Designing a helical minibinder for a fungal GAF domain

How can a small protein grip a surface that mixes exposed charges, small nonpolar patches and bare loop backbone? Each polar group it covers gives up water and needs a partner in return. That is the problem posed by this site on a GAF domain-containing protein from Ascomycota.

The target sequence: MQGNFHHADASTFTATDKSQVYETAVSSAVALFESQRFWATNLANAASLMWHAFDALGMHVNWAGFYVVQPRVGKQTLMLGPFMGKVACQTINFGRGVCGTAAEAGTTVVVPDVEKFPGHIACDGSTKSEVVVPILDDAGVVRGVLDVDCLVVDGFDEADVQFLESLAGLIGRSCEWNL

The starting binder, a pair of helices: SKLKRLQRKFRLKMQELFRRLFEAEAAASGSSSSALLLIEEEFEREFKKAVKQAKKEIEEARAQ

Here is the predicted structure of the unmutated complex.
Amino acid sequence: MQGNFHHADASTFTATDKSQVYETAVSSAVALFESQRFWATNLANAASLMWHAFDALGMHVNWAGFYVVQPRVGKQTLMLGPFMGKVACQTINFGRGVCGTAAEAGTTVVVPDVEKFPGHIACDGSTKSEVVVPILDDAGVVRGVLDVDCLVVDGFDEADVQFLESLAGLIGRSCEWNL
Amino acid sequence: SKLKRLQRKFRLKMQELFRRLFEAEAAASGSSSSALLLIEEEFEREFKKAVKQAKKEIEEARAQ
């Protein structure tokens, strides 16, 4: 009967306090990344952690995941990486949409209403708000973006953004980016 | 750091631009479509300018 711990327990959240949920999610990510350097594995687990954290908080997130720079396609093109949610756009060029703007500017873009974002790319028409955080390696090079969509306008506050930036920073220094 | 200061500067600028847009549209509620179009055109112009400036400043900071 003892030893019923499963890996899925790392992505199971019982608290509903935002600070506590995000602390747990970051702690889980630190542990999962400690001996794992492959970006695809780490991004898949990060997407799962974000998805279940936001679900526990009742935040109406409809997509949480990543786009990754693929040098074989072009250093200014984002390719769909690991994610939770519905089928998404496969490629996004730097400078296009929220993801492309964050990648090109090298900084977080918070969009309280996607219908007001110039040149928004609607991969899912039900999305109302979005946050995109660039993932930078130790040399400061953009290796991808962390993207989260929400079904309601103004769906993200400062605590959410700080969590996503902390997670993106951890990812950037935890992965080998042999792309 | 200089890079973090530039990123925060952009973040605050974008928050300000969206806040001003929402306040202007709320104040113009029930107005003609031409009045709302002017509000949105000014926002888009300022938005594109802010993104272009942030890209330039952040690229320069990373190149040093």

All structures and binding outcomes here come from computation, and none from measurement. Each trial makes one mutation in the binder and is compared with the working design, the best so far.

What does E44->I do to complex formation, given that E44 in the second helix rests against the target's P118? Complex formation is predicted to be strongly disfavoured. Isoleucine still touches P118, but the binder's F43 leaves that proline, and its Q15 and I58 also lose contacts. The branched side chain may disturb how the helix sits.

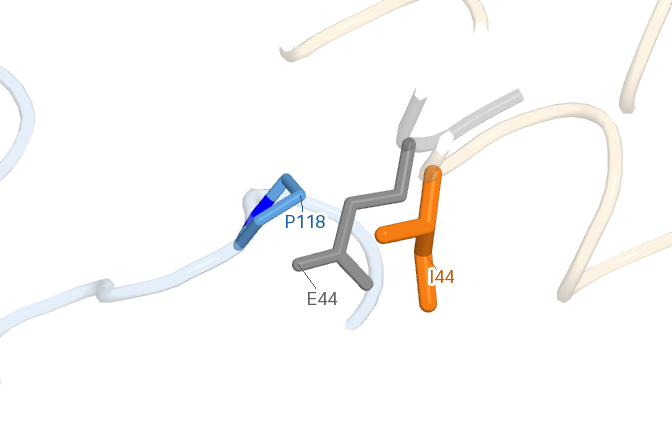
E44->I beside P118, with the old side chain gray, the new one orange and target residues blue. Dashes in these pictures mark polar contacts in a single prediction; the text goes by what most predictions agree on, which may be fewer bonds.

A54, in the second helix, has no lasting target contact. Is A54->S an upgrade or a downgrade? A large predicted downgrade. Serine hydrogen-bonds to the backbone of the target's A105, but the binder's I58 leaves T107 and its R62 loses a bond to G106. The new bond may come at the price of a poorer fit nearby.

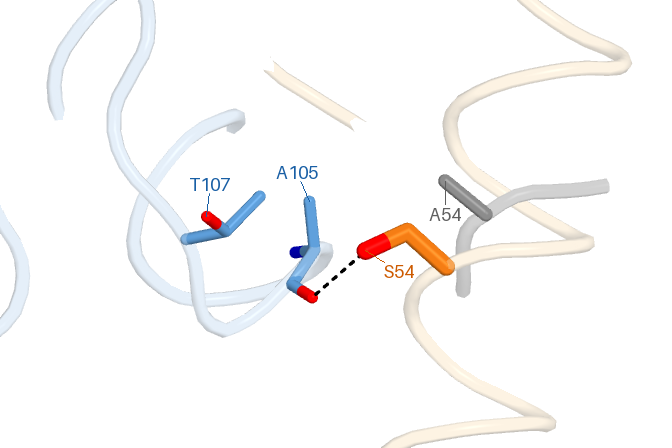
A54->S with the target's A105 and T107.

How would binding shift with I58->R, replacing a second-helix residue that packs against the target's T107? It is predicted to weaken. Arginine lies against G106 and bonds to the G140 backbone, while the binder's R62 loses its hold on G106 and L136. The neighbouring arginines may compete for space.

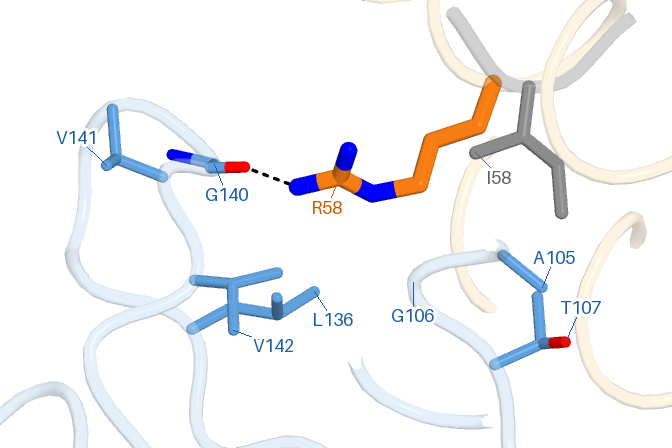
I58->R with the target's G106, T107 and G140.

R62, near the binder's end, bonds to the target's G106 backbone and leans on L136. How does R62->N affect complex formation? It is predicted to be disfavoured. Asparagine only grazes G140, probably being too short to stand in for arginine.

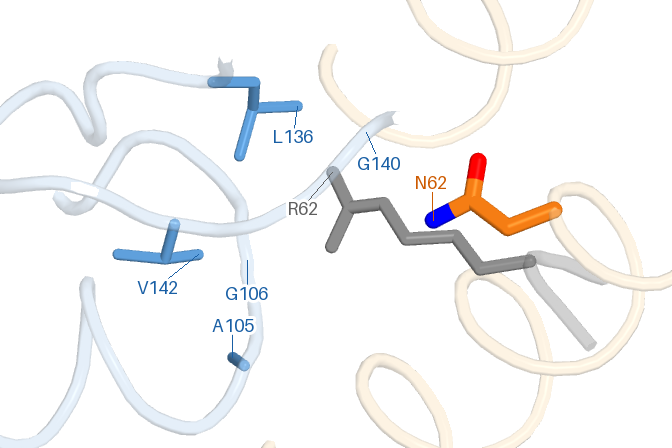
R62->N with the target's G106, L136 and G140.

Is E25->S, at a first-helix glutamate salt-bridged to the target's K116, an upgrade or a downgrade? A predicted downgrade. Serine finds no stable partner, and the binder's E40 also loses its bridge to K116. The glutamates may hold that lysine in place together.

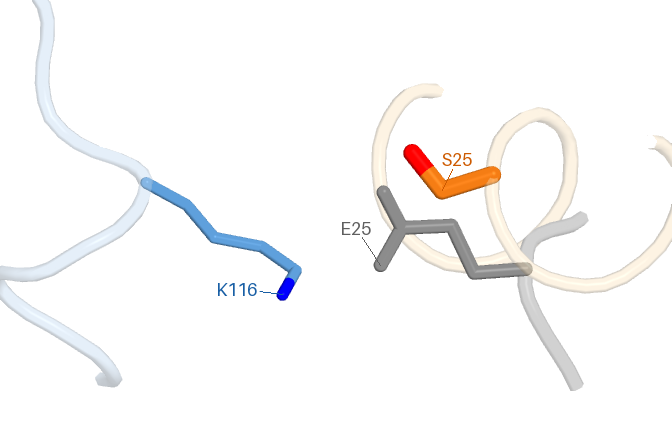
E25->S with the target's K116.

E40 pairs with the target's K116 from the second helix. Which way would E40->D move binding? It is expected to weaken. Aspartate keeps the charge but makes no lasting contact, suggesting that glutamate's extra carbon supplies necessary reach.

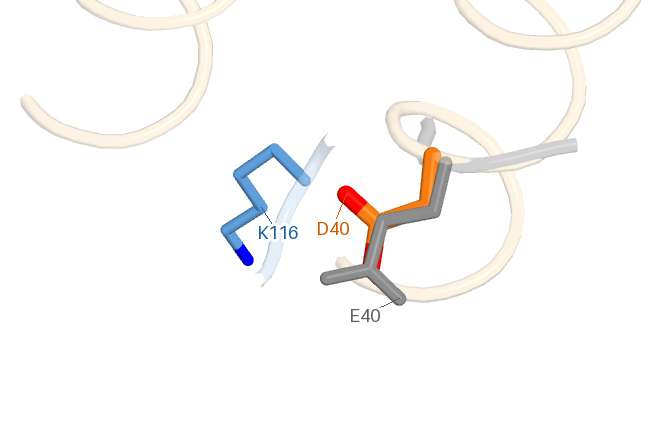
E40->D with the target's K116.

What happens to complex formation when I58->K replaces the isoleucine lying against the target's T107? It is predicted to be strongly disfavoured. No reliable bound arrangement emerges, so contacts cannot explain the result. Together with the arginine trial, it suggests that long, positive side chains suit this spot poorly.

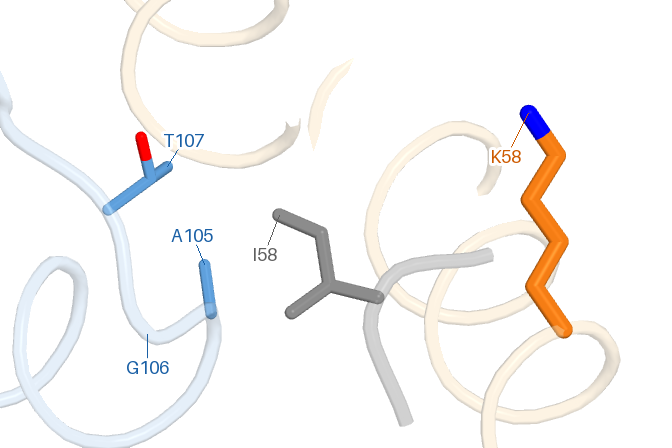
I58->K laid onto the earlier design's pose, with the target's A105, G106 and T107.

Is R62->A an upgrade or a downgrade for the position touching the target's G106 and L136? A large downgrade, by prediction. Alanine makes no sustained contact. Like asparagine it apparently lacks the reach, and it also has no side-chain hydrogen-bond donor.

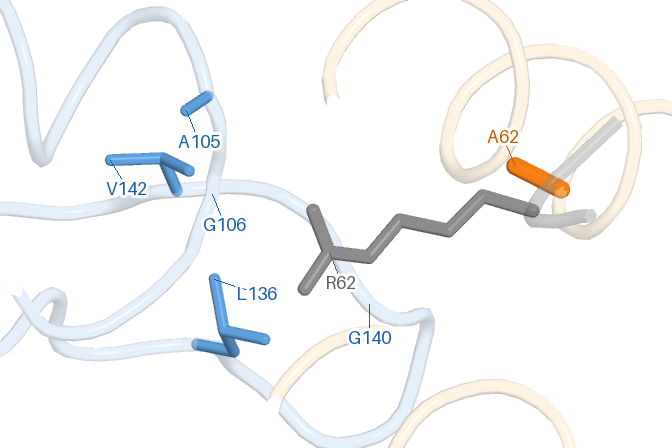
R62->A with the target's G106 and L136.

How would binding respond to F43->H, where a second-helix ring packs against the target's P118? It is predicted to stay about the same, so F43 remains. Histidine keeps the proline contact and bonds to the K116 backbone, but the binder's F22 leaves P112 and D113. Gains and losses may cancel.

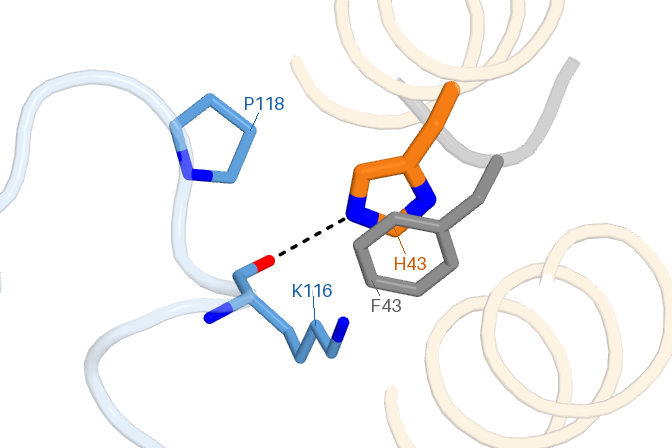
F43->H with the target's K116 and P118.

R11, in the first helix, lies across the target's V110 and V161 and forms salt bridges with E158 and E165. What does R11->W mean for complex formation? It is predicted to be heavily disfavoured, and the variant has no dependable pose. Tryptophan is bulky and neutral, so it presumably cannot match arginine's slender stem and charged tip.

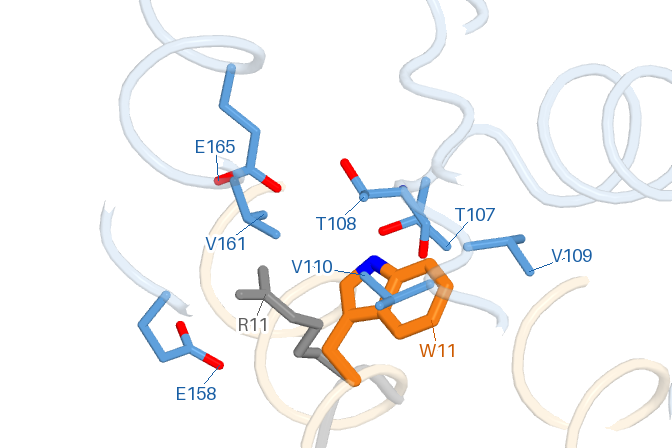
R11->W laid onto the earlier design's pose, with the target's V110, E158, V161 and E165.

K55, in the second helix, touches the target's A105 and pairs with E104. Does K55->R count as an upgrade or a downgrade? A computed downgrade. Arginine keeps the E104 bridge but loses A105, and the binder's R11 parts from E165. Its broader tip may fit less neatly.

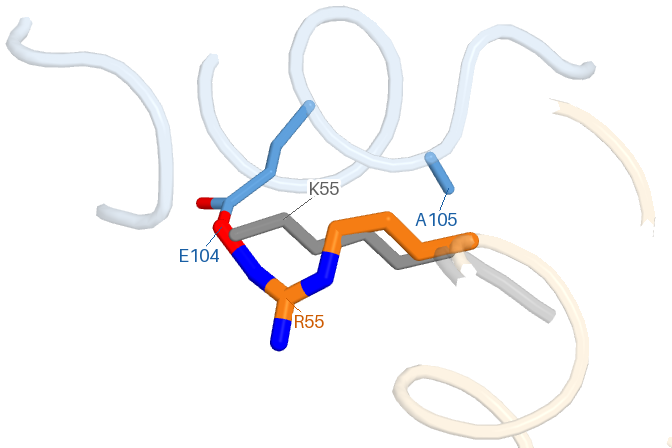
K55->R with the target's E104 and A105.

How would binding change with V51->T, at a second-helix valine that rests on the target's T101? It is predicted to strengthen greatly, and this becomes the working design. Threonine itself makes no steady contact. In the binder's first helix, however, F10 moves from T107 to T101 and A105, and Q7 bonds to the A105 backbone. Exchanging a methyl for a hydroxyl may let the helices settle differently.

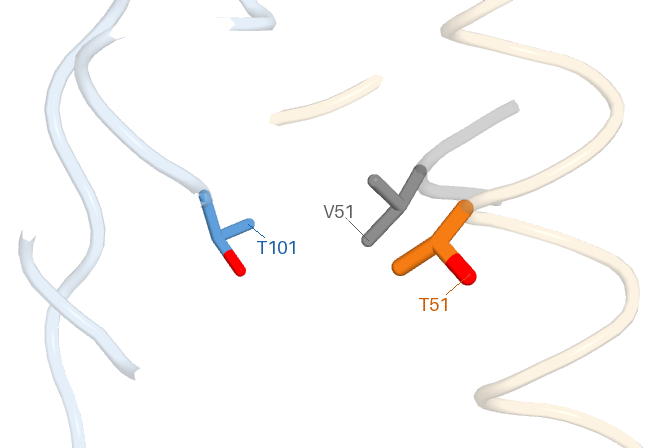
V51->T with the target's T101.

With T51 in place, what does E40->K, at the glutamate paired with the target's K116, do to complex formation? It is predicted to be sharply disfavoured. The salt bridge disappears, and the binder's Q7 and F10 lose their new contacts with A105 and T101, respectively. Repulsion between the lysines is a likely cause.

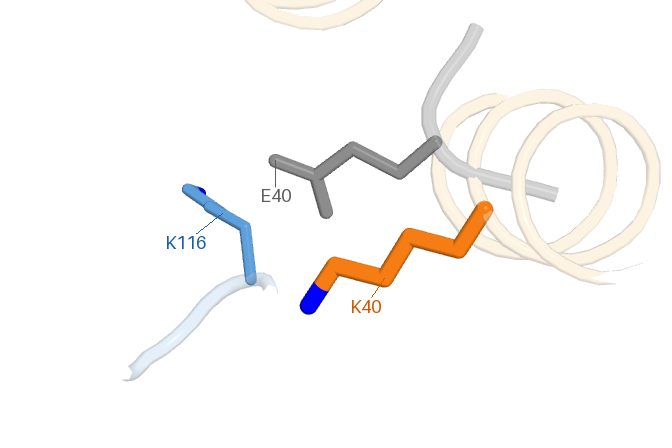
E40->K with the target's K116.

Is E25->D, at the other glutamate bridging to the target's K116, an upgrade or a downgrade? A steep predicted downgrade. No trustworthy pose is found, so the reason is uncertain. Aspartate's shorter reach and poorer fit within helices could both contribute.

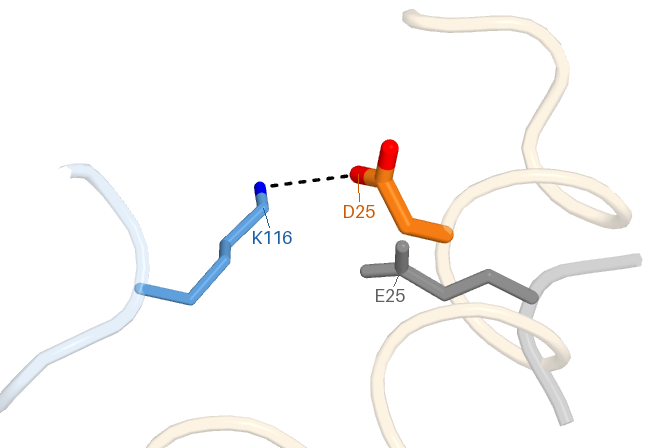
E25->D with the target's K116.

F10 now packs against the target's T101 and A105. How would F10->Y shift binding? It is predicted to strengthen, and Y10 joins T51 in the working design. Tyrosine only brushes T107, but the binder's R11 gains packing against V110 and V161, and Q7 trades its A105 bond for one to T107. The benefit seems to come through these neighbours.

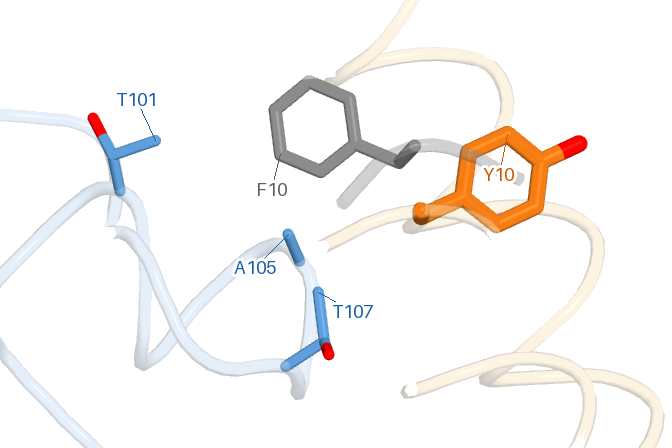
F10->Y with the target's T101, A105 and T107.

How does complex formation fare with E25->A, again at the salt bridge to the target's K116? It is predicted to be disfavoured. Alanine holds no contact. Since it suits helices well, the missing charge pair is the likelier explanation.

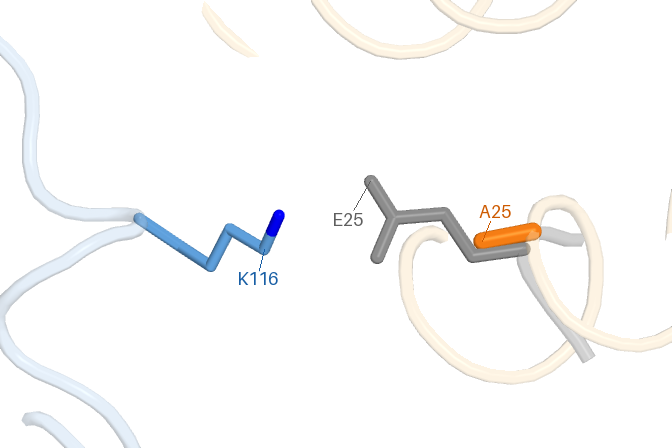
E25->A with the target's K116.

In the current working design, T51 rests against the target's T101. Is T51->S an upgrade or a downgrade? Neither, as predicted binding hardly moves, and T51 stays. Serine skims T101 and A105, while the binder's M14 leaves V109. Threonine's methyl group appears to matter little.

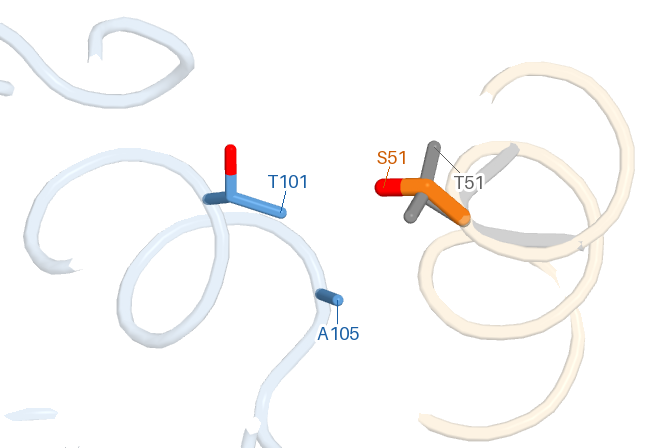
T51->S with the target's T101 and A105.

The best design overall carries V51->T + F10->Y. It has a confidently modelled interface and is predicted to bind far better than the start.

Its sequence: SKLKRLQRKYRLKMQELFRRLFEAEAAASGSSSSALLLIEEEFEREFKKATKQAKKEIEEARAQ

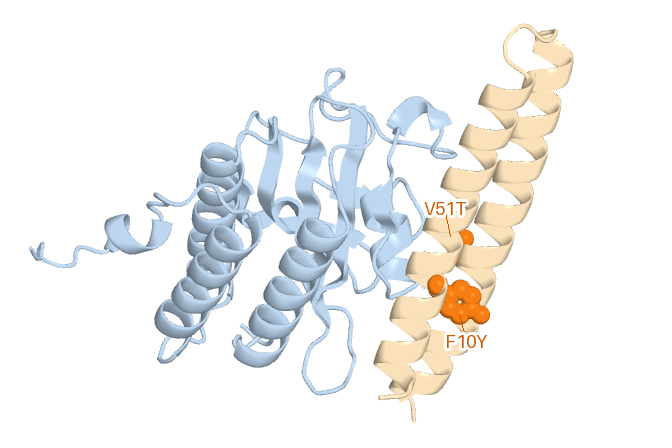
The final complex, with the target pale blue, the binder pale orange and the changed side chains as orange spheres.

What does this target want from a binder? The predictions favour long, charged side chains matched to its own: R11 between the target's valines and its E158 and E165, K55 at E104, and glutamates at binder positions 25 and 40 around K116. They also favour I58 against the target's G106 and T107, and R62 reaching L136 and the nearby loop backbone.

The binder's F18, F22, F43 and F47 cover the target's loop from P112 to P118, though only position 43 is tested, and it tolerates histidine. A small hydroxyl-bearing residue at binder position 51 and tyrosine at 10 are favoured, apparently for indirect effects on fit.

The predictions argue against shortening the K116 partners or R62, reversing the charge at 40, and placing tryptophan at 11, isoleucine at 44, serine at 54, arginine at 55 or a positive charge at 58. A new hydrogen bond is not enough to improve predicted binding when the surrounding fit suffers.